# Designing a minibinder against hypoxanthine-guanine phosphoribosyltransferase

The starting design is a 65-residue minibinder that lays two helices and an arginine-rich tail across hypoxanthine-guanine phosphoribosyltransferase, a purine salvage enzyme. Nothing here is measured in the laboratory: all structures and effects on binding are computed predictions.

Target sequence: MRAVLDTADCLYDEAQVRAAYDALGQQISAVYAALDPLVLLVMTGGFVAGAEVLRRLRFPLQLDYLHATRYRDRTQGADVVWKHRPEKALRGRHVLVIDDILDEGGTLADVRRSLAHEQPASLRIAVLADKQHDRRVAGAHAEFVGLKLPDRYVFGCGMDYKGYWRQLPAIYAVKGL

Starting design: MEEFEWLYQMMELFLKLIKNVKKNGGVMTEENWREVIQLSEIASRKMRETLEEYYRKHGRRPRRR

Here is the predicted structure of the unmutated complex.
């Protein structure tokens, strides 16, 4: 795995990533500071971005996490397989979901749809990074975006390459990909 | 590798913090805020040290496109 980092392109350095977290924190605070939102951190990949954004939200909020996978055969209303579902009733709450990256967005779209059925007062998604390509699943979007990425294989800031390099403070792209 | 296990340990500590917040109805206390800030600052420092050690050992610098 050292070879992949040796040849990677650095898309955003640590200072740029930290500035993106600051901007996300400011944008989210402008909307939510007086709303007492339920903030949901997406596990596992979103842990780093979730913690970094959360520390910047200096106002009353309620906290939980979610961990979900996509149900491959989408029969009969089974949109999401929950490993951890938020415990609070969402009806009438302002809900913000925080994740690391929006790529094709299938799981996030399924999560948004499932949570929306509980009729929250609002439901929005924040991501550190939004990958720019034409393979977006219908309904997959984020209302708060820290950085835009080219259509490449990225790692760092909680995002991994084959289980490696989540612990890097910058965003890299695998050479040639 | 032992030098990269710290991120997993930090994730476990963060999940434990979330579970403790949920025991209090999901409401963040002042102590919970201090814990989030402390964990994120430690993680940020360790991530920076990881990259600095990699550069020091291998001499590689990030390329910009």
């Amino acid at each position: 795995m050292r070879a992949v980092l040796d040849t990677a392109d650095c898309l955003y350095d640590e200072a740029q990533v930290r500035a993106a977290y600051d901007a996300l924190g400011q944008q989210i605070s402008a909307v939510y500071a007086a709303l007492d939102p339920l903030v949901l951190l997406v596990m596992t990949g979103g842990f780093v971005a979730g913690a970094e954004v959360l520390r910047r939200l200096r106002f009353p909020l309620q906290l939980d996490y979610l961990h979900a996978t996509r149900y491959r055969d989408r029969t009969q209303g089974a949109d999401v397989v929950w490993k951890h579902r938020p415990e609070k009733a969402l009806r009438g709450r302002h809900v913000l979901v925080i994740d690391d990256i929006l790529d094709e967005g299938g799981t996030l779209a399924d999560v948004r749809r499932s949570l929306a059925h509980e009729q929250p007062a609002s439901l929005r998604i924040a991501v550190l990074a939004d990958k720019q390509h034409d393979r977006r699943v219908a309904g997959a979007h984020a209302e708060f975006v820290g950085l835009k990425l080219p259509d490449r294989y990225v790692f760092g800031c909680g995002m991994d390459y084959k289980g490696y390099w989540r612990q890097l403070p910058a965003i890299y792209a695998v050479k040639g990909l | 590798m032992e030098e990269f296990e710290w991120l997993y340990q930090m994730m476990e500590l963060f999940l434990k913090l979330i579970k403790n917040v949920k025991k209090n109805g999901g409401v963040m206390t002042e102590e919970n805020w201090r814990e989030v800030i402390q964990l994120s600052e430690i993680a940020s420092r360790k991530m920076r040290e990881t990259l600095e050690e990699y550069y020091r050992k291998h001499g590689r610098r990030p390329r910009r496109r």

The first helix sets L7, M11, F14, L15 and I18 against a largely hydrophobic target surface that includes M43, F47, L63 and Y65. The second meets target R55 through S40 and E41, then places M47 and L51 against target P169. The tail follows the target's strand around C10. Each step makes replacements in the parent sequence, the best design so far, and is judged against it.

Step 1. With V36M, S44K, R48A and R65D, the design scores far below the parent sequence. No reliable pose emerges, so only the old contacts offer clues. Binder R48 pairs with target E14, which alanine cannot do, and S44 hydrogen-bonds to target R18, which might repel a lysine. Either could outweigh any benefit from placing an aspartate near target R152.

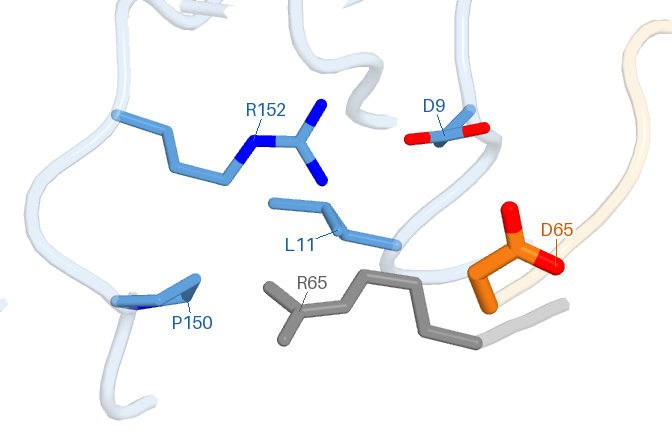
R65D near target D9, L11 and R152, with the old side chain in gray, the new one in orange and target residues in blue. The close-ups each come from a single predicted structure, whose polar contacts are dashed; the discussion ignores those that don't recur across predictions.

Step 2. S40G on its own ranks worse. The serine hydrogen-bonds to target R55, whereas glycine only grazes R55 and E52, and neighboring binder E41 loses its salt bridge to R55 as well. The hydroxyl probably helps hold the arginine in place, and glycine may also loosen the helix.

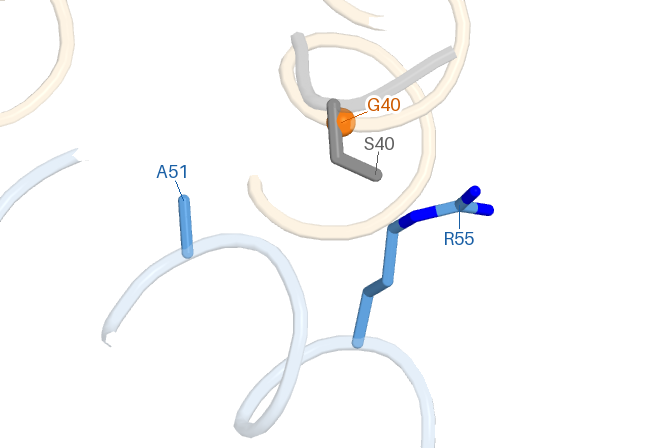
S40G beside target A51 and R55.

Step 3. The combination M11S, F14N, Y54I and Y55I is much less likely to bind, by the model, and its placement is uncertain. Binder M11 and F14 both cover target F47, with F14 also reaching L41, M43, A51 and L54. Small polar side chains would fill this greasy patch poorly. Y54I also removes the hydroxyl from a residue that hydrogen-bonds to target D6.

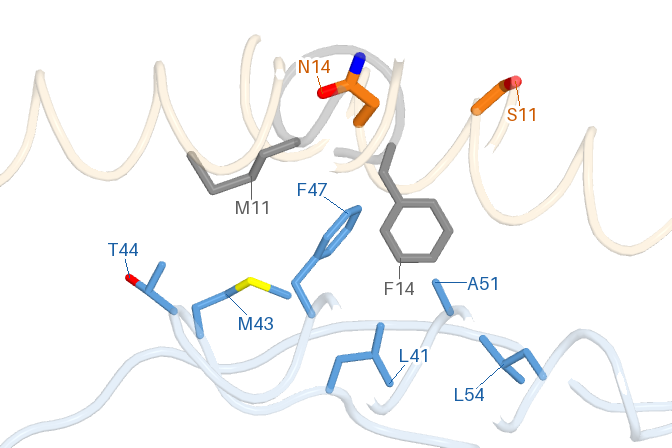
F14N and M11S facing target L41, M43, T44, F47, A51 and L54.

Step 4. L15M, I18K, L51K and H58Y together rank far worse, leaving no dependable pose. Binder I18 lies against target L63, D64 and Y65, and L51 against target P169. Burying a lysine's charge at either site could be costly, though the replacements cannot be separated.

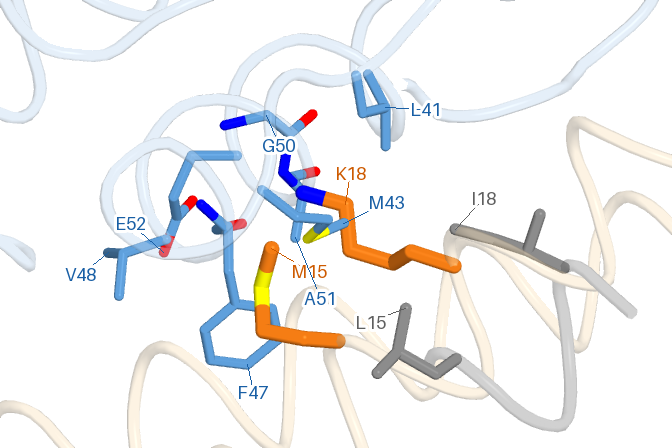
I18K and L15M, with the variant laid onto the earlier pose, near target L41, M43, F47 and V48.

Step 5. Introducing W6S, H58W, R60L and R65W is predicted to impair binding severely, and the binder finds no clear position. Serine gives up the broad ring that W6 rests on target Q167. The tail also loses arginines beside target D6 and D9, which may weaken its attraction to this acidic stretch.

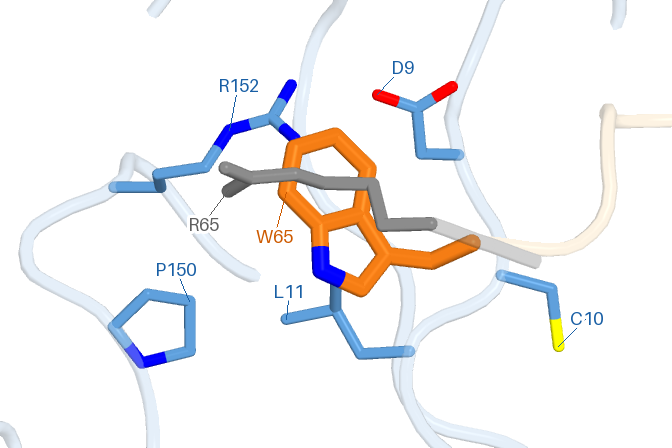
R65W alongside target D9, C10, L11 and R152.

Step 6. The variant carrying F4L, R48K, L51M and H58Q scores far lower. In the parent sequence, these positions touch target Q167, E14, P169 and R2, respectively. The changes are chemically fairly mild, and without a trustworthy pose the contacts do not explain so large a drop.

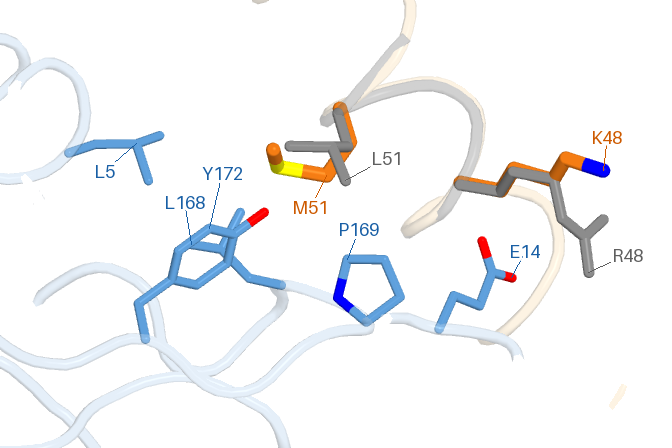
L51M and R48K near target E14, L168 and P169.

Step 7. L15Y, I18V, E41M and S44R make binding much less likely, by the model, which cannot settle on a pose. Methionine cannot keep binder E41's salt bridge to target R55, and an arginine at 44 would face target R18. Both seem ill suited to this positively charged part of the target, while valine at 18 offers less packing surface.

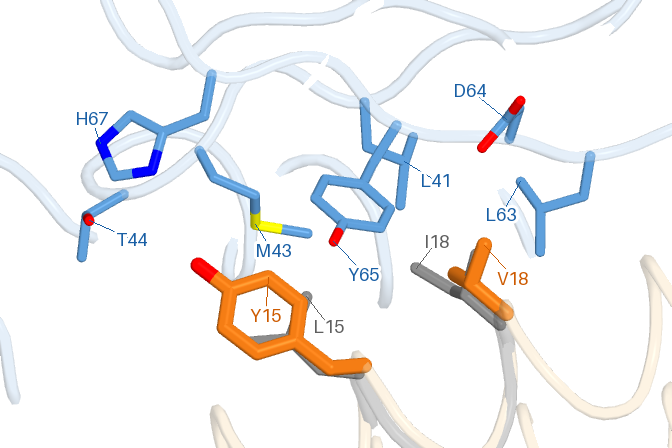
I18V and L15Y by target M43, L63, D64 and Y65.

Step 8. Combining L15E, M47L, R48M and R60Q gives a design that ranks far worse and has no convincing placement. A charge replaces the leucine lying on target M43 and Y65, and binder R48's pairing with target E14 is removed. Branched leucine may also fit less well than M47 among target V48, Q167, L168 and P169.

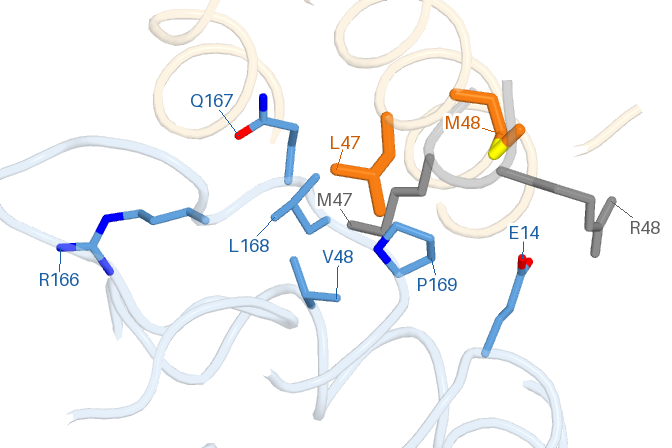
M47L and R48M near target E14, V48, Q167, L168 and P169.

Step 9. The single replacement E41D is predicted to improve binding. Aspartate keeps the salt bridge to target R55 but no longer packs against it. The shorter side chain may hold the charge pair with less flexibility, though that is only an inference. The gain comes despite binder Y54 losing its hydrogen bond to the backbone of target R2. This variant becomes the parent sequence.

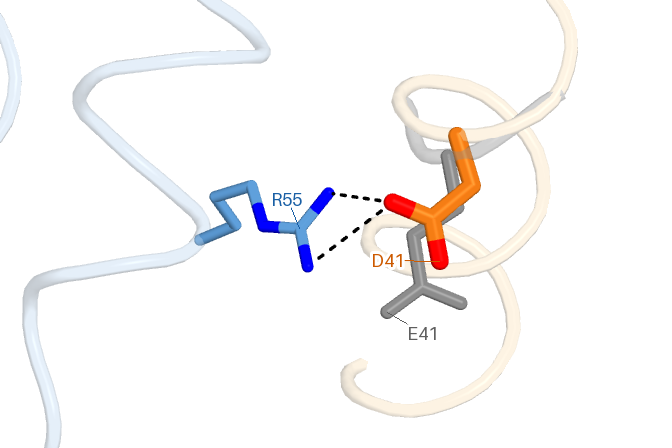
E41D next to target R55.

Step 10. F4M, F14S, G25A and R63Y score far below the new parent sequence, with no reliable pose. Binder F4 and R63 touch the target only lightly in the parent, so suspicion falls elsewhere. Serine removes the F14 ring from the hydrophobic patch, and alanine could strain the loop where G25's backbone hydrogen-bonds to target K88.

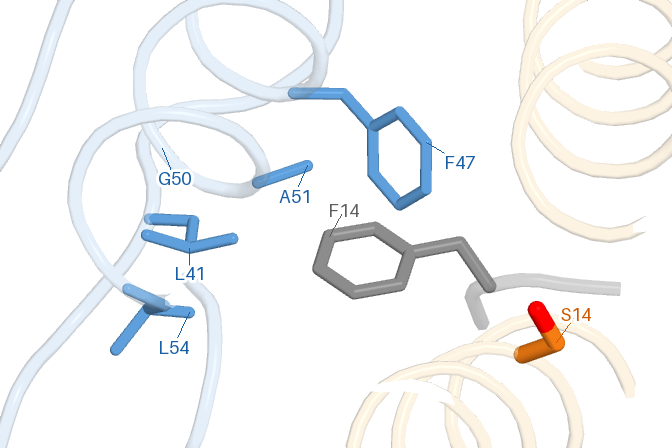
F14S opposite target L41, F47, A51 and L54.

Step 11. With E3Q, L15M, M47S and P62A, the design ranks worse. Binder M15 keeps the leucine's partners, and Q3 stays peripheral. S47 gains a hydrogen bond to the backbone of target Q167 but stops packing on V48 and L168, while A62 lets go of target L5 and Y172. The lost packing probably outweighs the new bond.

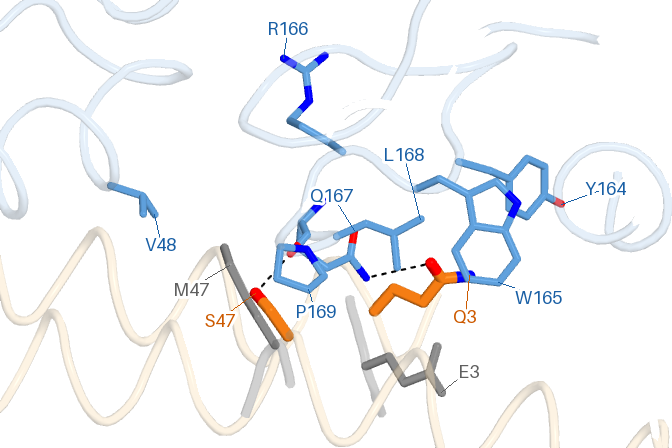
M47S and E3Q around target V48, Y164, Q167, L168 and P169.

Step 12. L7E, M11K, F14L and R65F are predicted to impair binding greatly. Yet binder E7 gains a salt bridge to target R166, and K11 a hydrogen bond to target T44. L14 picks up target M43 but loses A51 and L54, and F65 makes no lasting contact. Crowding two charges around target F47 while shrinking the nearby ring may cost more than the polar contacts return.

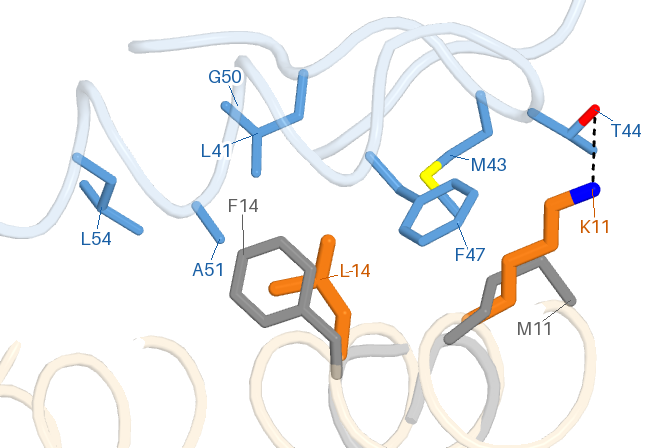
F14L and M11K against target L41, M43, T44, F47, A51 and L54.

Step 13. The set F14A, D41S, S44Q and Y55F scores far lower, and its position on the target is unresolved. Alanine would leave much of target L41 and F47 uncovered, and serine cannot form binder D41's salt bridge to target R55. Once more, losing the F14 ring accompanies a large drop, but other changes prevent assigning it sole blame.

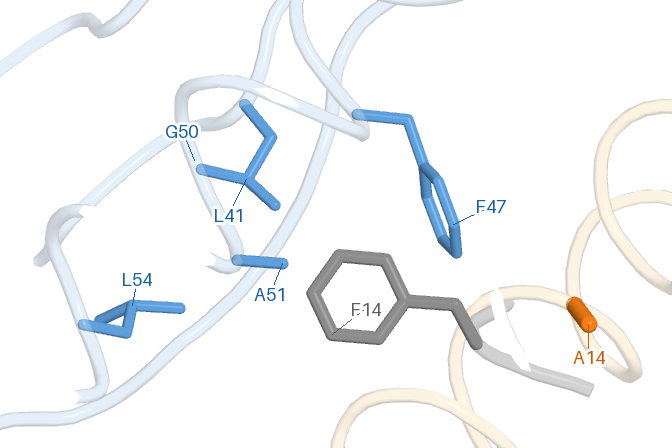
F14A facing target L41, F47, A51 and L54.

Step 14. L15F, K46L, R64K and R65F yield a design more likely to bind, by the model. The tail engages more closely: K64 forms a salt bridge with target D13 and a hydrogen bond with Q16, while F65 packs on target D9 and L11 and pairs backbone to backbone with C10. Binder F15 rests on target Y65, and L46 has no steady partner. F65 makes no such contacts in step 12, so its role seems to depend on the surrounding sequence. All four replacements pass into the parent sequence, with none individually credited.

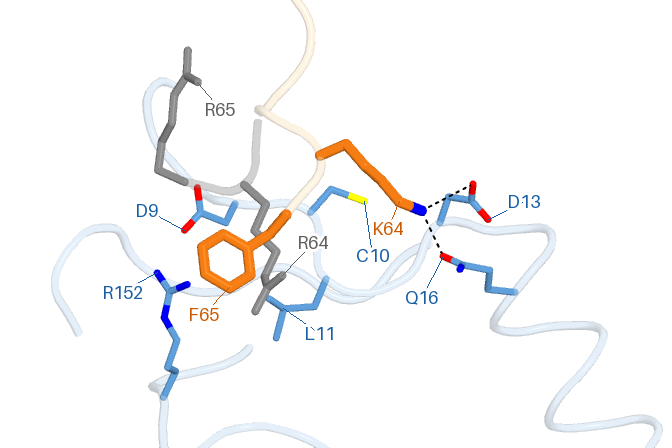
R65F and R64K, with the old binder laid onto the new pose, beside target D9, C10, L11, D13 and Q16.

Step 15. Adding E2T, L7M, M11K and W33F ranks better again. Binder M7 keeps target F47 and R166, F33 keeps target L61, and unchanged M10 now packs on target V48. T2 gives up a salt bridge to target R2, so the contacts do not clearly explain the gain. K11 still lies on target F47, presumably through its hydrocarbon stem; unlike in step 12, it has a nonpolar neighbor at 7 and phenylalanine at 14. This is the new parent sequence.

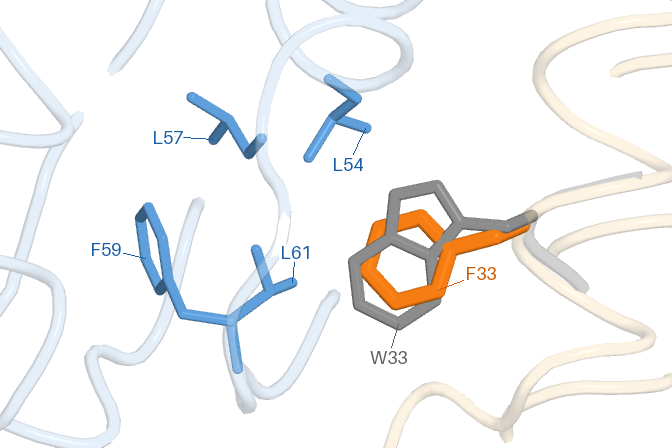
W33F near target L54, L57, F59 and L61.

Step 16. M1T, K11Y, S40T and M47Q score below the parent sequence. Binder Y11 and T40 reach more of the target, but T1 loses a backbone hydrogen bond to target Q167, and M7 leaves target F47. Q47 hydrogen-bonds to the backbone of target Q167 while losing C157 and L168. As in step 11, a polar residue here trades away packing, which may contribute to the decline.

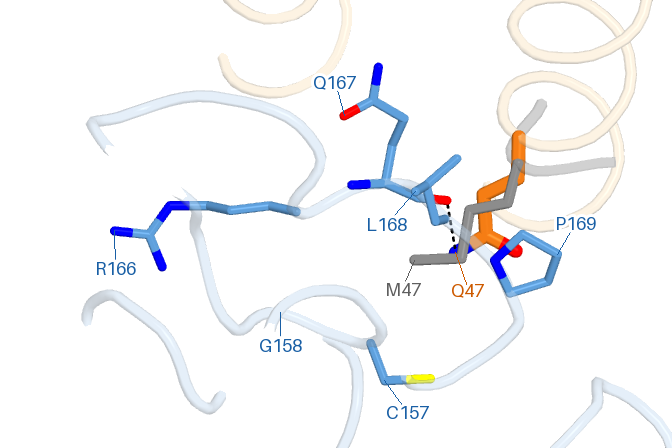
M47Q among target C157, Q167, L168 and P169.

The best design overall comes from step 15 and ranks far better than the start, with a confidently predicted interface. It carries E2T, L7M, M11K, L15F, W33F, E41D, K46L, R64K and R65F.

Final design: MTEFEWMYQMKELFFKLIKNVKKNGGVMTEENFREVIQLSDIASRLMRETLEEYYRKHGRRPRKF

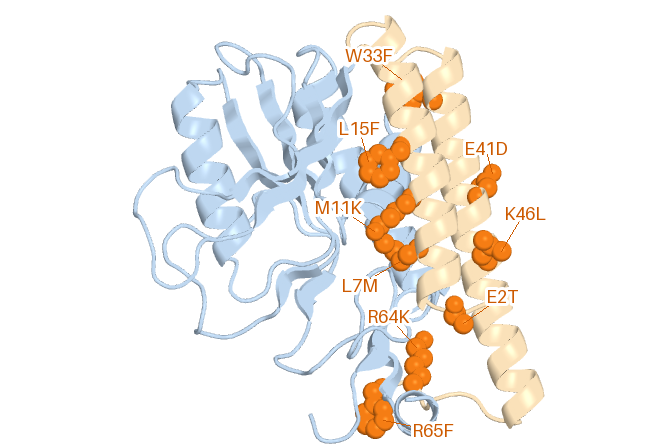
The final complex, with the target in pale blue, the binder in pale orange and side chains that differ from the start as orange spheres.

The predictions favor a binder that covers target L41, M43, F47, L63 and Y65 with sizable nonpolar side chains: methionine at 7, phenylalanines at 14 and 15, and isoleucine at 18. They also favor M47 and L51 against target L168 and P169. Around target R55, where the only single replacements lie, they prefer serine to glycine at 40 and aspartate to glutamate at 41. The best design also keeps R48 paired with target E14, Y54 bonded to target D6, and a tail that sets P62 on target Y172, K64 by D13 and F65 along C10.

The changes to avoid, judging mostly from combined replacements, are shrinking F14, making position 47 polar, putting a positive charge at 44 and removing the salt bridges at 41 and 48. A lysine can be accommodated at 11, but the predictions generally disfavor giving up hydrophobic packing for an extra polar contact.